# A helical minibinder against a Methanobrevibacter transposase

Target, a Methanobrevibacter transposase or possibly one domain of it: MVLKDDPIDQQLLVPIDLKNLIPDNHPCYLIQNIVERIDFTDIDDKYRFTAGAHAYSRKMLLRLVLMSSFDGGLSGREVERRSRTDIAYMYLAGMQNPDFRTINRFKVEESELIDETFKKNLFWLLKSRV

Starting binder, 68 residues: SEEERRRNERAIEALREIVRSARRMSKAELRALMGRLLRIMKDVRGDEELFEEASELLEEVEDALEER

Co-folded model of the target and the binder:
Amino acid sequence: MVLKDDPIDQQLLVPIDLKNLIPDNHPCYLIQNIVERIDFTDIDDKYRFTAGAHAYSRKMLLRLVLMSSFDGGLSGREVERRSRTDIAYMYLAGMQNPDFRTINRFKVEESELIDETFKKNLFWLLKSRV
Amino acid sequence: SEEERRRNERAIEALREIVRSARRMSKAELRALMGRLLRIMKDVRGDEELFEEASELLEEVEDALEER
């Protein structure tokens, strides 16, 4: 029997691709594919010159909120926290860290888009979960 | 308008009272409450103070849902 080292502090010398760390069957990949197919032209034009809460990509915020809905409906603070600690949320956030105020404003501003996208594309997965 | 603001303030205060009982509410009741909070947040989105008050209540409801 060969004992492994305890490499908690070992520095990695290669670029990290988050997809290598996430199981192939994770729902985050489905969410990315769904959101990538949505046409954001009108939404992006509406917010092109705004500052603050609208500085983040609307696609990215939609990915996070859809993942949150799949996970049972998380608060903006919990989504913010997971964007720093959960590899799937980090992937969907593109390593960005929107705060909970940004997330909550997006939920309100795009509530119909979120609901229609989830019901159309993701609701069936919730029905099959154990 | 000032009348509209006062109505929204009263609605948020009423929702705050209901949210105090969130720990005893069912998933269905919490989801209904979340829907009401999202609607009032849309109505007050131009009023930063009221929006933040309602947003904090939304956080509490969503945390209670997660605990279920």

The site on the target comprised a loop from Gly72 to Ser75 and the helical residues Gly76, Arg77, Phe100, Arg101, Asn104, Arg105, Lys107 and Val108. The binder laid its acidic third helix along this largely basic surface, while its second helix and the following loop met Val108 and Arg105.

All structures and binding effects here were computed, and none was measured. Each variant was built on the template, meaning the best design up to that point, and compared with it.

## 1. Glutamate 62 to leucine

Versus the starting template, glutamate 62 to leucine was predicted to bind far worse. The binder's Glu62 had rested against the target's Leu74 and Ser75 and formed a salt bridge with Lys107. Leucine cannot pair with a lysine's charge, which may be why no reliable complex emerged.

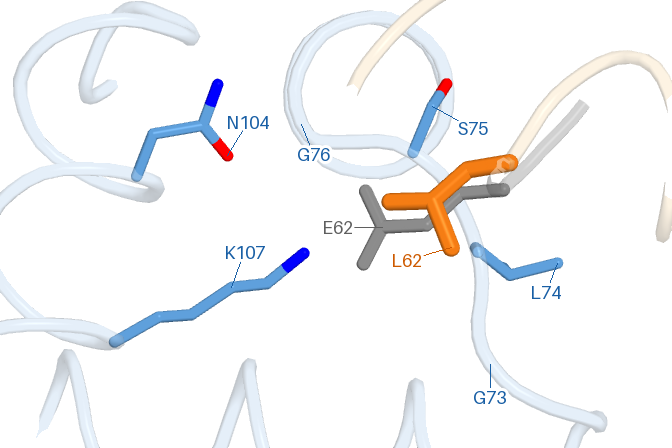
Glutamate 62 to leucine near the target's Leu74, Ser75 and Lys107, with the old side chain gray, the new one orange and target residues blue. The close-ups each come from a single predicted structure, whose polar contacts are dashed; only those that persist from model to model count as bonds in the text.

## 2. Arginine 23 to glutamate, glutamate 56 to alanine

With arginine 23 to glutamate and glutamate 56 to alanine included, the binder was expected to fall far short of the template. Its placement became uncertain. Arg23, in the first helix, had made no lasting contact, whereas Glu56 had paired with the target's Arg77. That pairing was the likelier loss, though this variant could not separate the substitutions.

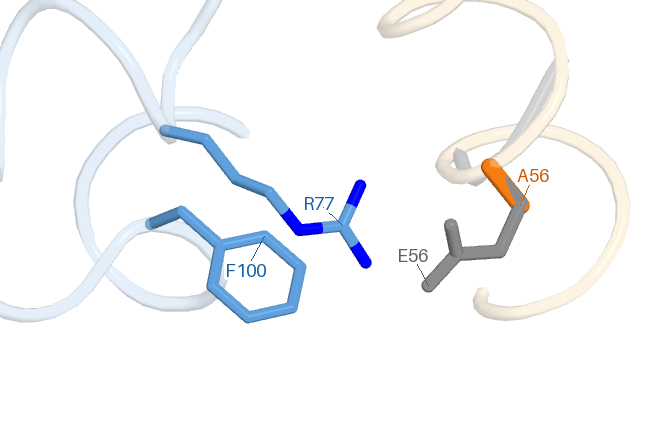
Glutamate 56 to alanine beside the target's Arg77 and Phe100.

## 3. Glutamate 62 to arginine

For the glutamate 62 to arginine variant, predicted binding strength shrank drastically. No dependable binding mode was found. Arginine put a positive charge where glutamate had paired with the target's Lys107, plausibly turning attraction into repulsion.

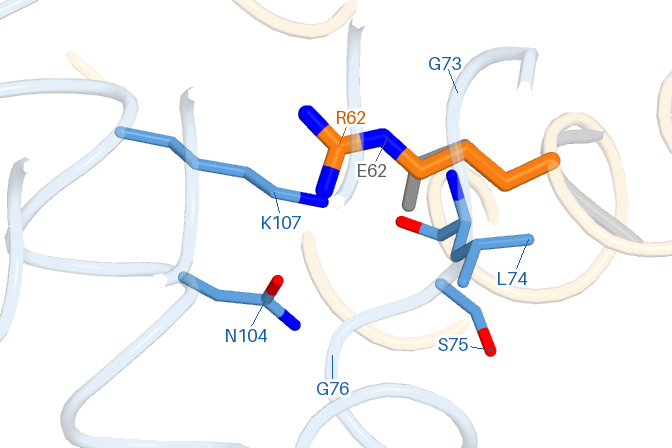
Glutamate 62 to arginine, laid onto the earlier design's pose, near the target's Leu74, Ser75 and Lys107.

## 4. Glutamate 67 to alanine

Next came glutamate 67 to alanine, which enhanced predicted binding. Neither residue, near the end of the third helix, touched the target consistently, so the contacts did not explain the gain. Alanine's preference for helices may have helped. This variant became the template.

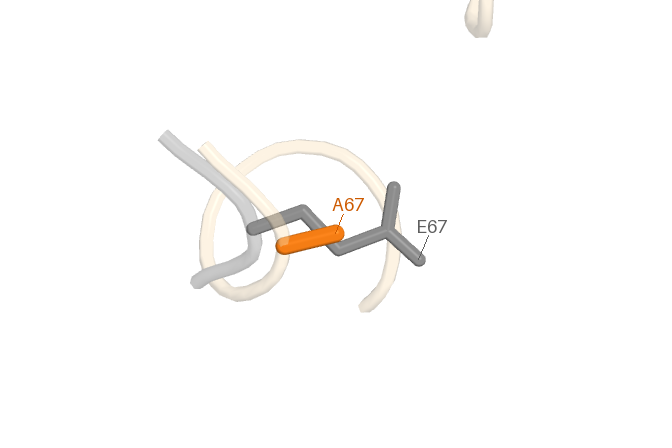
Glutamate 67 to alanine, with no target residue close enough to draw.

## 5. Glutamate 66 to valine

The glutamate 66 to valine variant was modelled as a stronger binder than the template. Glu66 had leaned on the target's Leu74 and paired with Arg82, but also lay near the negative Glu78. Valine kept the Leu74 contact and shed both charge interactions, suggesting that the repulsion had cost more than the salt bridge returned. Val66 was carried forward with Ala67.

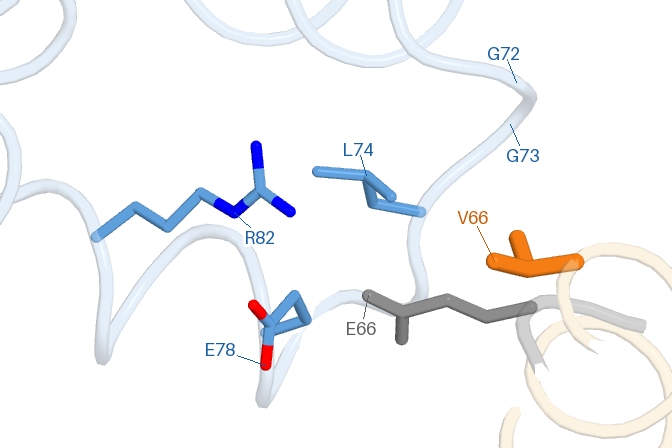
Glutamate 66 to valine among the target's Leu74, Glu78 and Arg82.

## 6. Leucine 58 to valine

With leucine 58 to valine, the binder was predicted to grip the target far worse. Leu58 had only grazed the target's Asn104, too little to account for the loss of a well-defined complex. Valine branches close to the backbone and suits helices less well, so it may have disturbed the binder's own packing.

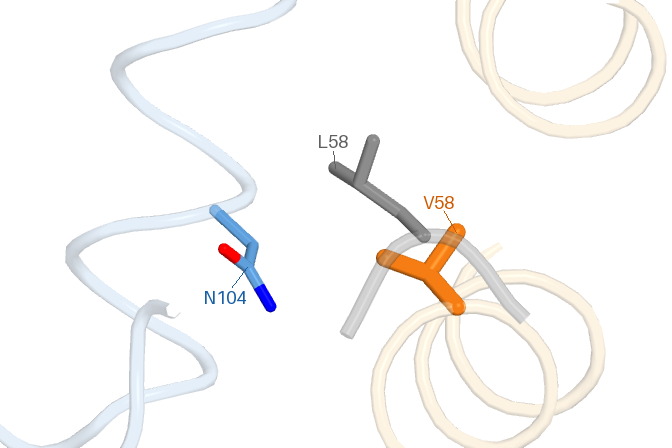
Leucine 58 to valine beside the target's Asn104.

## 7. Lysine 42 to glutamine, phenylalanine 51 to leucine

Against the template, lysine 42 to glutamine with phenylalanine 51 to leucine bound much worse in the prediction. The binder's Lys42 and Phe51 had both lain against the target's Val108, with Phe51 also covering Arg105. Shorter side chains may have loosened this patch, but the variant docked too uncertainly to show which mattered.

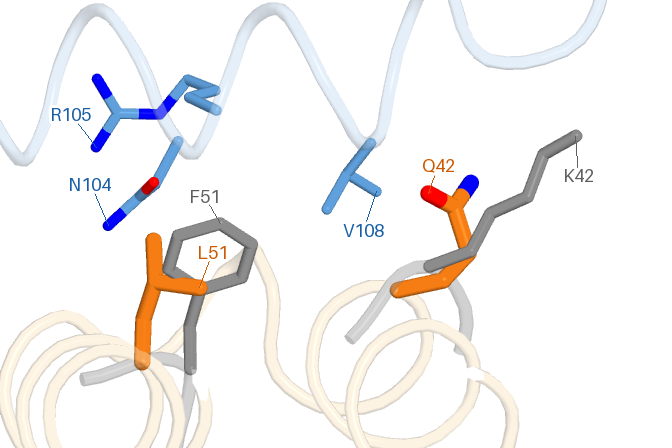
Lysine 42 to glutamine and phenylalanine 51 to leucine near the target's Asn104, Arg105 and Val108.

## 8. Glutamate 56 to alanine

Carrying glutamate 56 to alanine alone, the binder was expected to underperform the template badly. The salt bridge to the target's Arg77 disappeared, and alanine found no steady partner. This substitution by itself could therefore have accounted for the drop in variant 2.

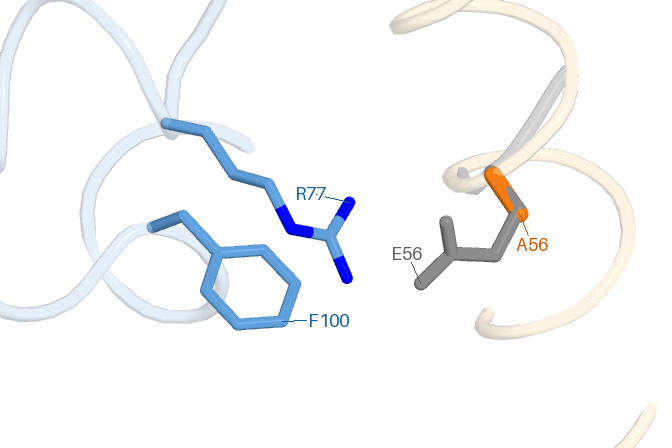
Glutamate 56 to alanine near the target's Arg77 and Phe100.

## 9. Glutamate 62 to threonine

For the glutamate 62 to threonine variant, computed binding strength fell. Threonine still sat against the target's Leu74 and Ser75 but lost the salt bridge to Lys107. The binder's Glu59 also gave up a salt bridge with Arg77 while gaining contact with Phe100. A small polar residue seemed less damaging than leucine or arginine, yet no replacement for the acid.

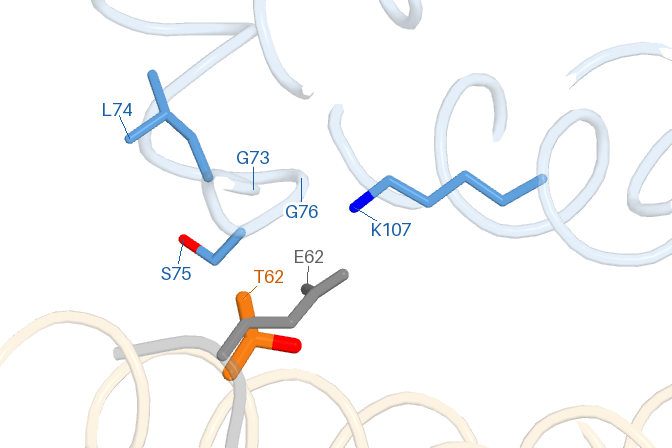
Glutamate 62 to threonine beside the target's Leu74, Ser75 and Lys107.

## 10. Serine 55 to tyrosine

Serine 55 to tyrosine was examined next, and it greatly diminished predicted binding. Ser55, midway along the third helix, had hydrogen-bonded to the target's Asn104. A bulky ring probably could not fit where that short hydroxyl side chain had, and the binder found no convincing placement.

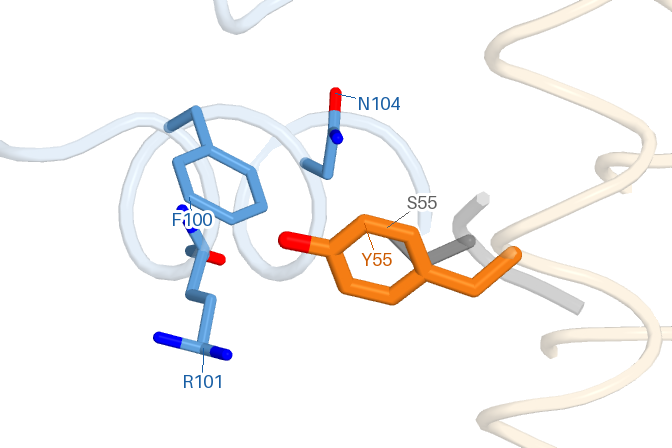
Serine 55 to tyrosine near the target's Phe100, Arg101 and Asn104.

## 11. Valine 66 to glutamine

The valine 66 to glutamine variant was about level with the template in predicted binding. Glutamine lay against the target's Leu74 as valine had. Since it resembles glutamate without the charge, the earlier gain here probably came from removing that charge more than from adding hydrophobicity. Val66 stayed.

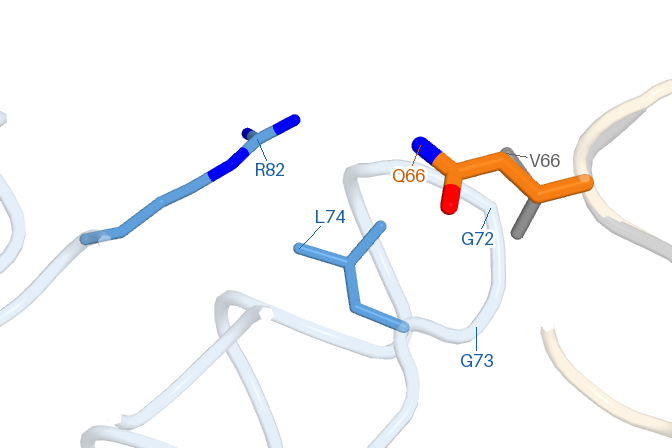
Valine 66 to glutamine beside the target's Leu74 and Arg82.

## 12. Leucine 58 to isoleucine

With leucine 58 to isoleucine, the binder's modelled grip was far worse. No trustworthy complex formed, which Leu58's faint touch on the target's Asn104 again could not explain. Isoleucine matches leucine in size but branches like valine, pointing to shape as the likely requirement.

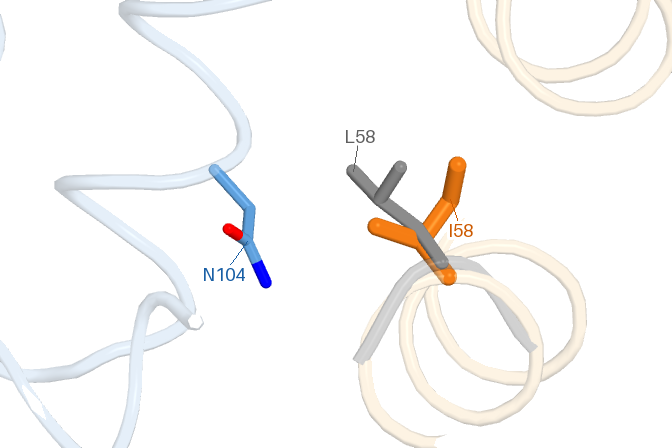
Leucine 58 to isoleucine next to the target's Asn104.

## 13. Methionine 34 to arginine, glutamate 52 to aspartate

Versus the template, methionine 34 to arginine with glutamate 52 to aspartate was predicted to bind better. The shorter Asp52 kept the salt bridge to the target's Arg101 and also nestled against it, while the binder's Glu59 gained contact with Phe100. Met34, in the second helix, had had no regular partner; Arg34 approached the target's Lys107, a like charge that offered no obvious benefit. Neither substitution was tested alone, so the credit belonged to the pair, and both entered the template.

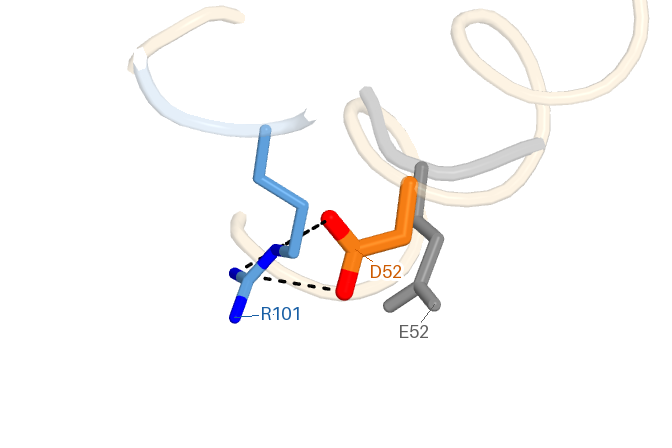
Glutamate 52 to aspartate beside the target's Arg101.

## 14. Phenylalanine 51 to leucine

With phenylalanine 51 to leucine as its only substitution, the binder was expected to trail the template by a wide margin. Its docking became unreliable, as in variant 7, this time with Lys42 intact. The broad aromatic face apparently covered the target's Arg105 and Val108 in a way leucine could not.

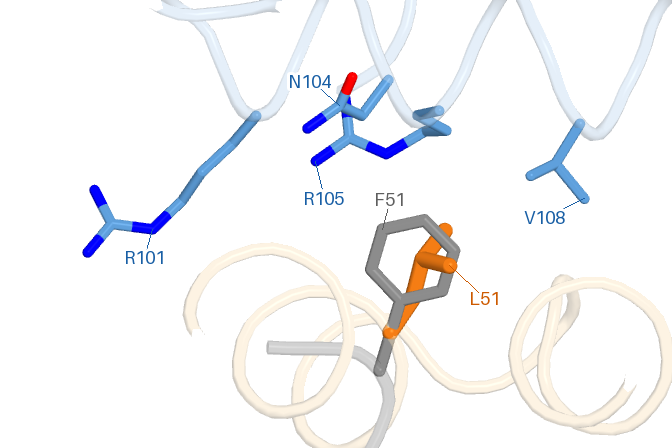
Phenylalanine 51 to leucine near the target's Arg105 and Val108.

## 15. Aspartate 43 to alanine, glutamate 59 to asparagine

For aspartate 43 to alanine with glutamate 59 to asparagine, predicted binding strength persisted. Position 43 made no stable contact either way. Asn59 preserved Glu59's hydrogen bonds to the target's Asn104 and the backbone of Gly76 and Arg77, but lost the one to Ser75 and some packing. The binder's Glu56 now met Phe100 and Leu58 met Asn104, while Phe51 left Val108. Hydrogen bonding seemed to matter more than charge at position 59. The template was unchanged.

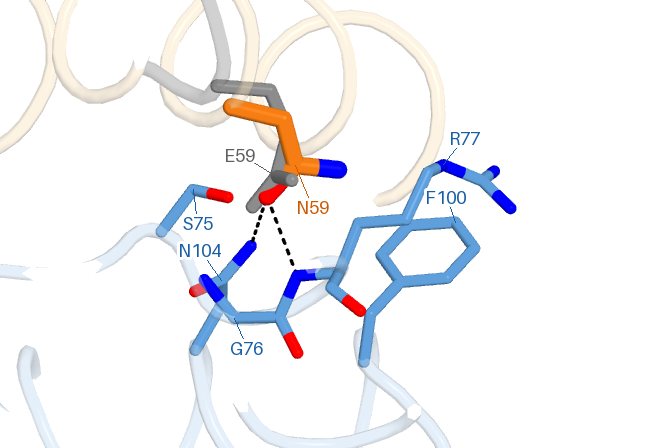
Glutamate 59 to asparagine among the target's Ser75, Gly76, Arg77 and Asn104.

## 16. Glutamate 48 to arginine, glutamate 62 to glycine

Here glutamate 48 to arginine was combined with glutamate 62 to glycine, and computed binding was severely diminished. Glu48 had only brushed the target's Arg101, and arginine held no contact. Gly62 lost the Lys107 salt bridge, merely skimmed Gly73 and Ser75, and may have loosened the helix. This fitted the other results at position 62, although a new positive charge near the basic site could also have hurt.

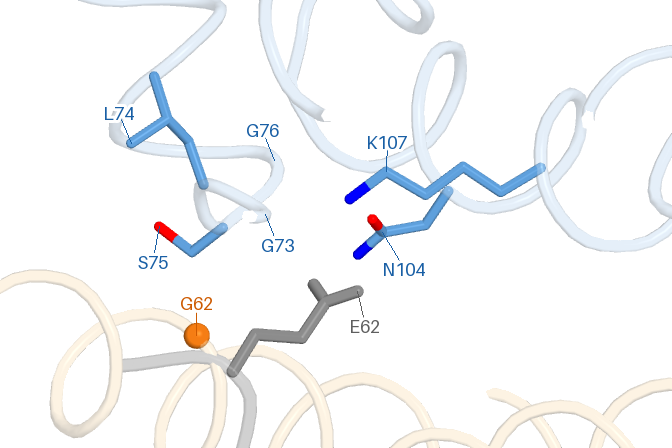
Glutamate 62 to glycine near the target's Gly73, Ser75 and Lys107.

## 17. Arginine 10 to alanine, alanine 22 to lysine

The variant with arginine 10 to alanine and alanine 22 to lysine was essentially no different from the template in predicted binding. Both positions lay in the first helix and engaged the target neither before nor after, consistent with the lack of effect. Neither substitution was kept.

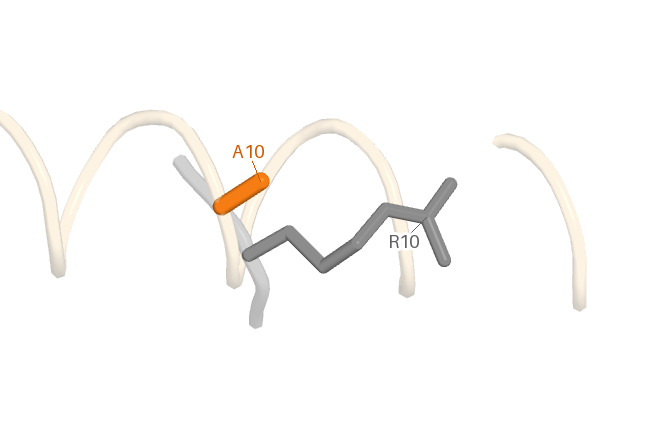
Arginine 10 to alanine, with no target residue near enough to show.

## 18. Arginine 45 to aspartate, glutamate 59 to asparagine

With arginine 45 to aspartate and glutamate 59 to asparagine, the binder was predicted to grip about as well as the template. In the loop, Arg45's backbone hydrogen bond to the target's Arg105 gave way to an Asp45 salt bridge, though near the target's negative Glu109. The binder's Glu48 also paired with Arg105. Asn59 still bonded to Asn104 and the Gly76 backbone but no longer to Ser75 or Arg77, and Glu56, Leu58 and Phe51 changed contacts as in variant 15. Gains and losses may have cancelled, and the template stood.

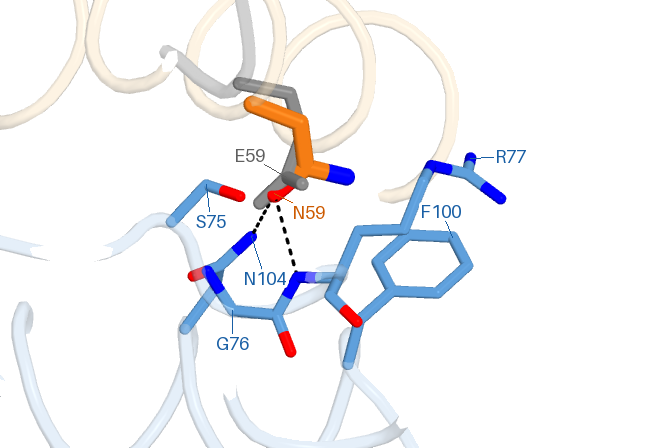
Glutamate 59 to asparagine near the target's Ser75, Gly76 and Asn104.

## 19. Lysine 42 to leucine, glutamate 59 to alanine

Versus the template, lysine 42 to leucine with glutamate 59 to alanine was computed to bind far worse. Leu42 kept lysine's contact with the target's Val108, but Ala59 lost glutamate's hydrogen bonds and scarcely reached Ser75. The binder's Glu56 also lost its salt bridge to Arg77, and Asp63 its hydrogen bond to Ser75. New packing by Met41 and Phe51 on Asn104, and by Ser55 on Phe100, did not compensate. Position 59 was the likelier cause, though it was not isolated.

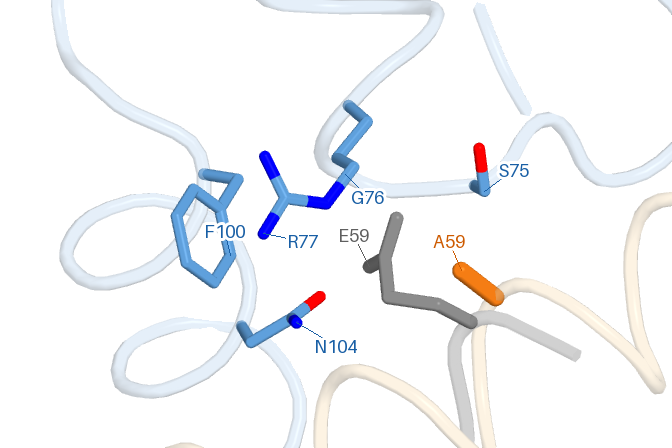
Glutamate 59 to alanine among the target's Ser75, Gly76, Arg77, Phe100 and Asn104.

## The best design and what the target wants

The best design was variant 13, carrying methionine 34 to arginine, glutamate 52 to aspartate, glutamate 66 to valine and glutamate 67 to alanine. It was predicted to bind far better than the start, with a confidently modelled interface.

Its sequence: SEEERRRNERAIEALREIVRSARRMSKAELRALRGRLLRIMKDVRGDEELFDEASELLEEVEDALVAR

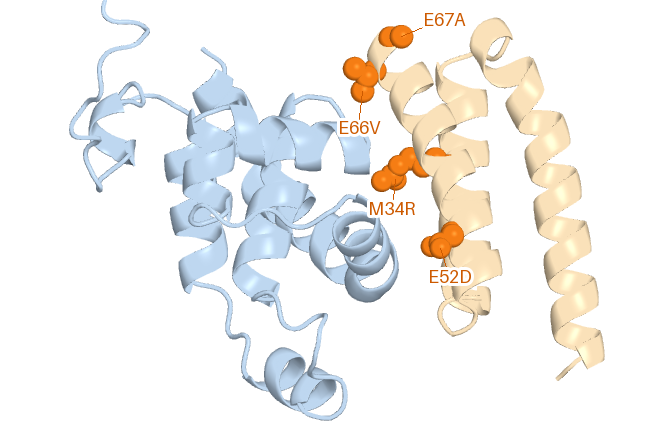
The final complex, with the target pale blue, the binder pale orange and side chains that differ from the start as orange spheres.

The predictions favored a third helix whose acids met the target's basic residues: the binder's Asp52 with Arg101, Glu56 with Arg77 and Glu62 with Lys107. Between them, they favored a small hydrogen-bonding Ser55 facing the target's Asn104, and glutamate or asparagine at position 59, reaching Asn104 and the backbone around Gly76. Asp63 added a hydrogen bond to the target's Ser75 but was never varied.

For packing, they favored the binder's aromatic Phe51 over the target's Arg105 and Val108, with Met41 and Lys42 alongside, and leucine at position 58, probably for its shape. Position 66 did better with neutral valine or glutamine against the target's Leu74, and position 67 with alanine.

The changes to avoid, by these predictions, were removing the acid at binder position 56 or 62, adding bulk at 55, shrinking the ring at 51 to leucine, placing valine or isoleucine at 58, keeping a negative charge at 66 and, probably, stripping the polar group from 59.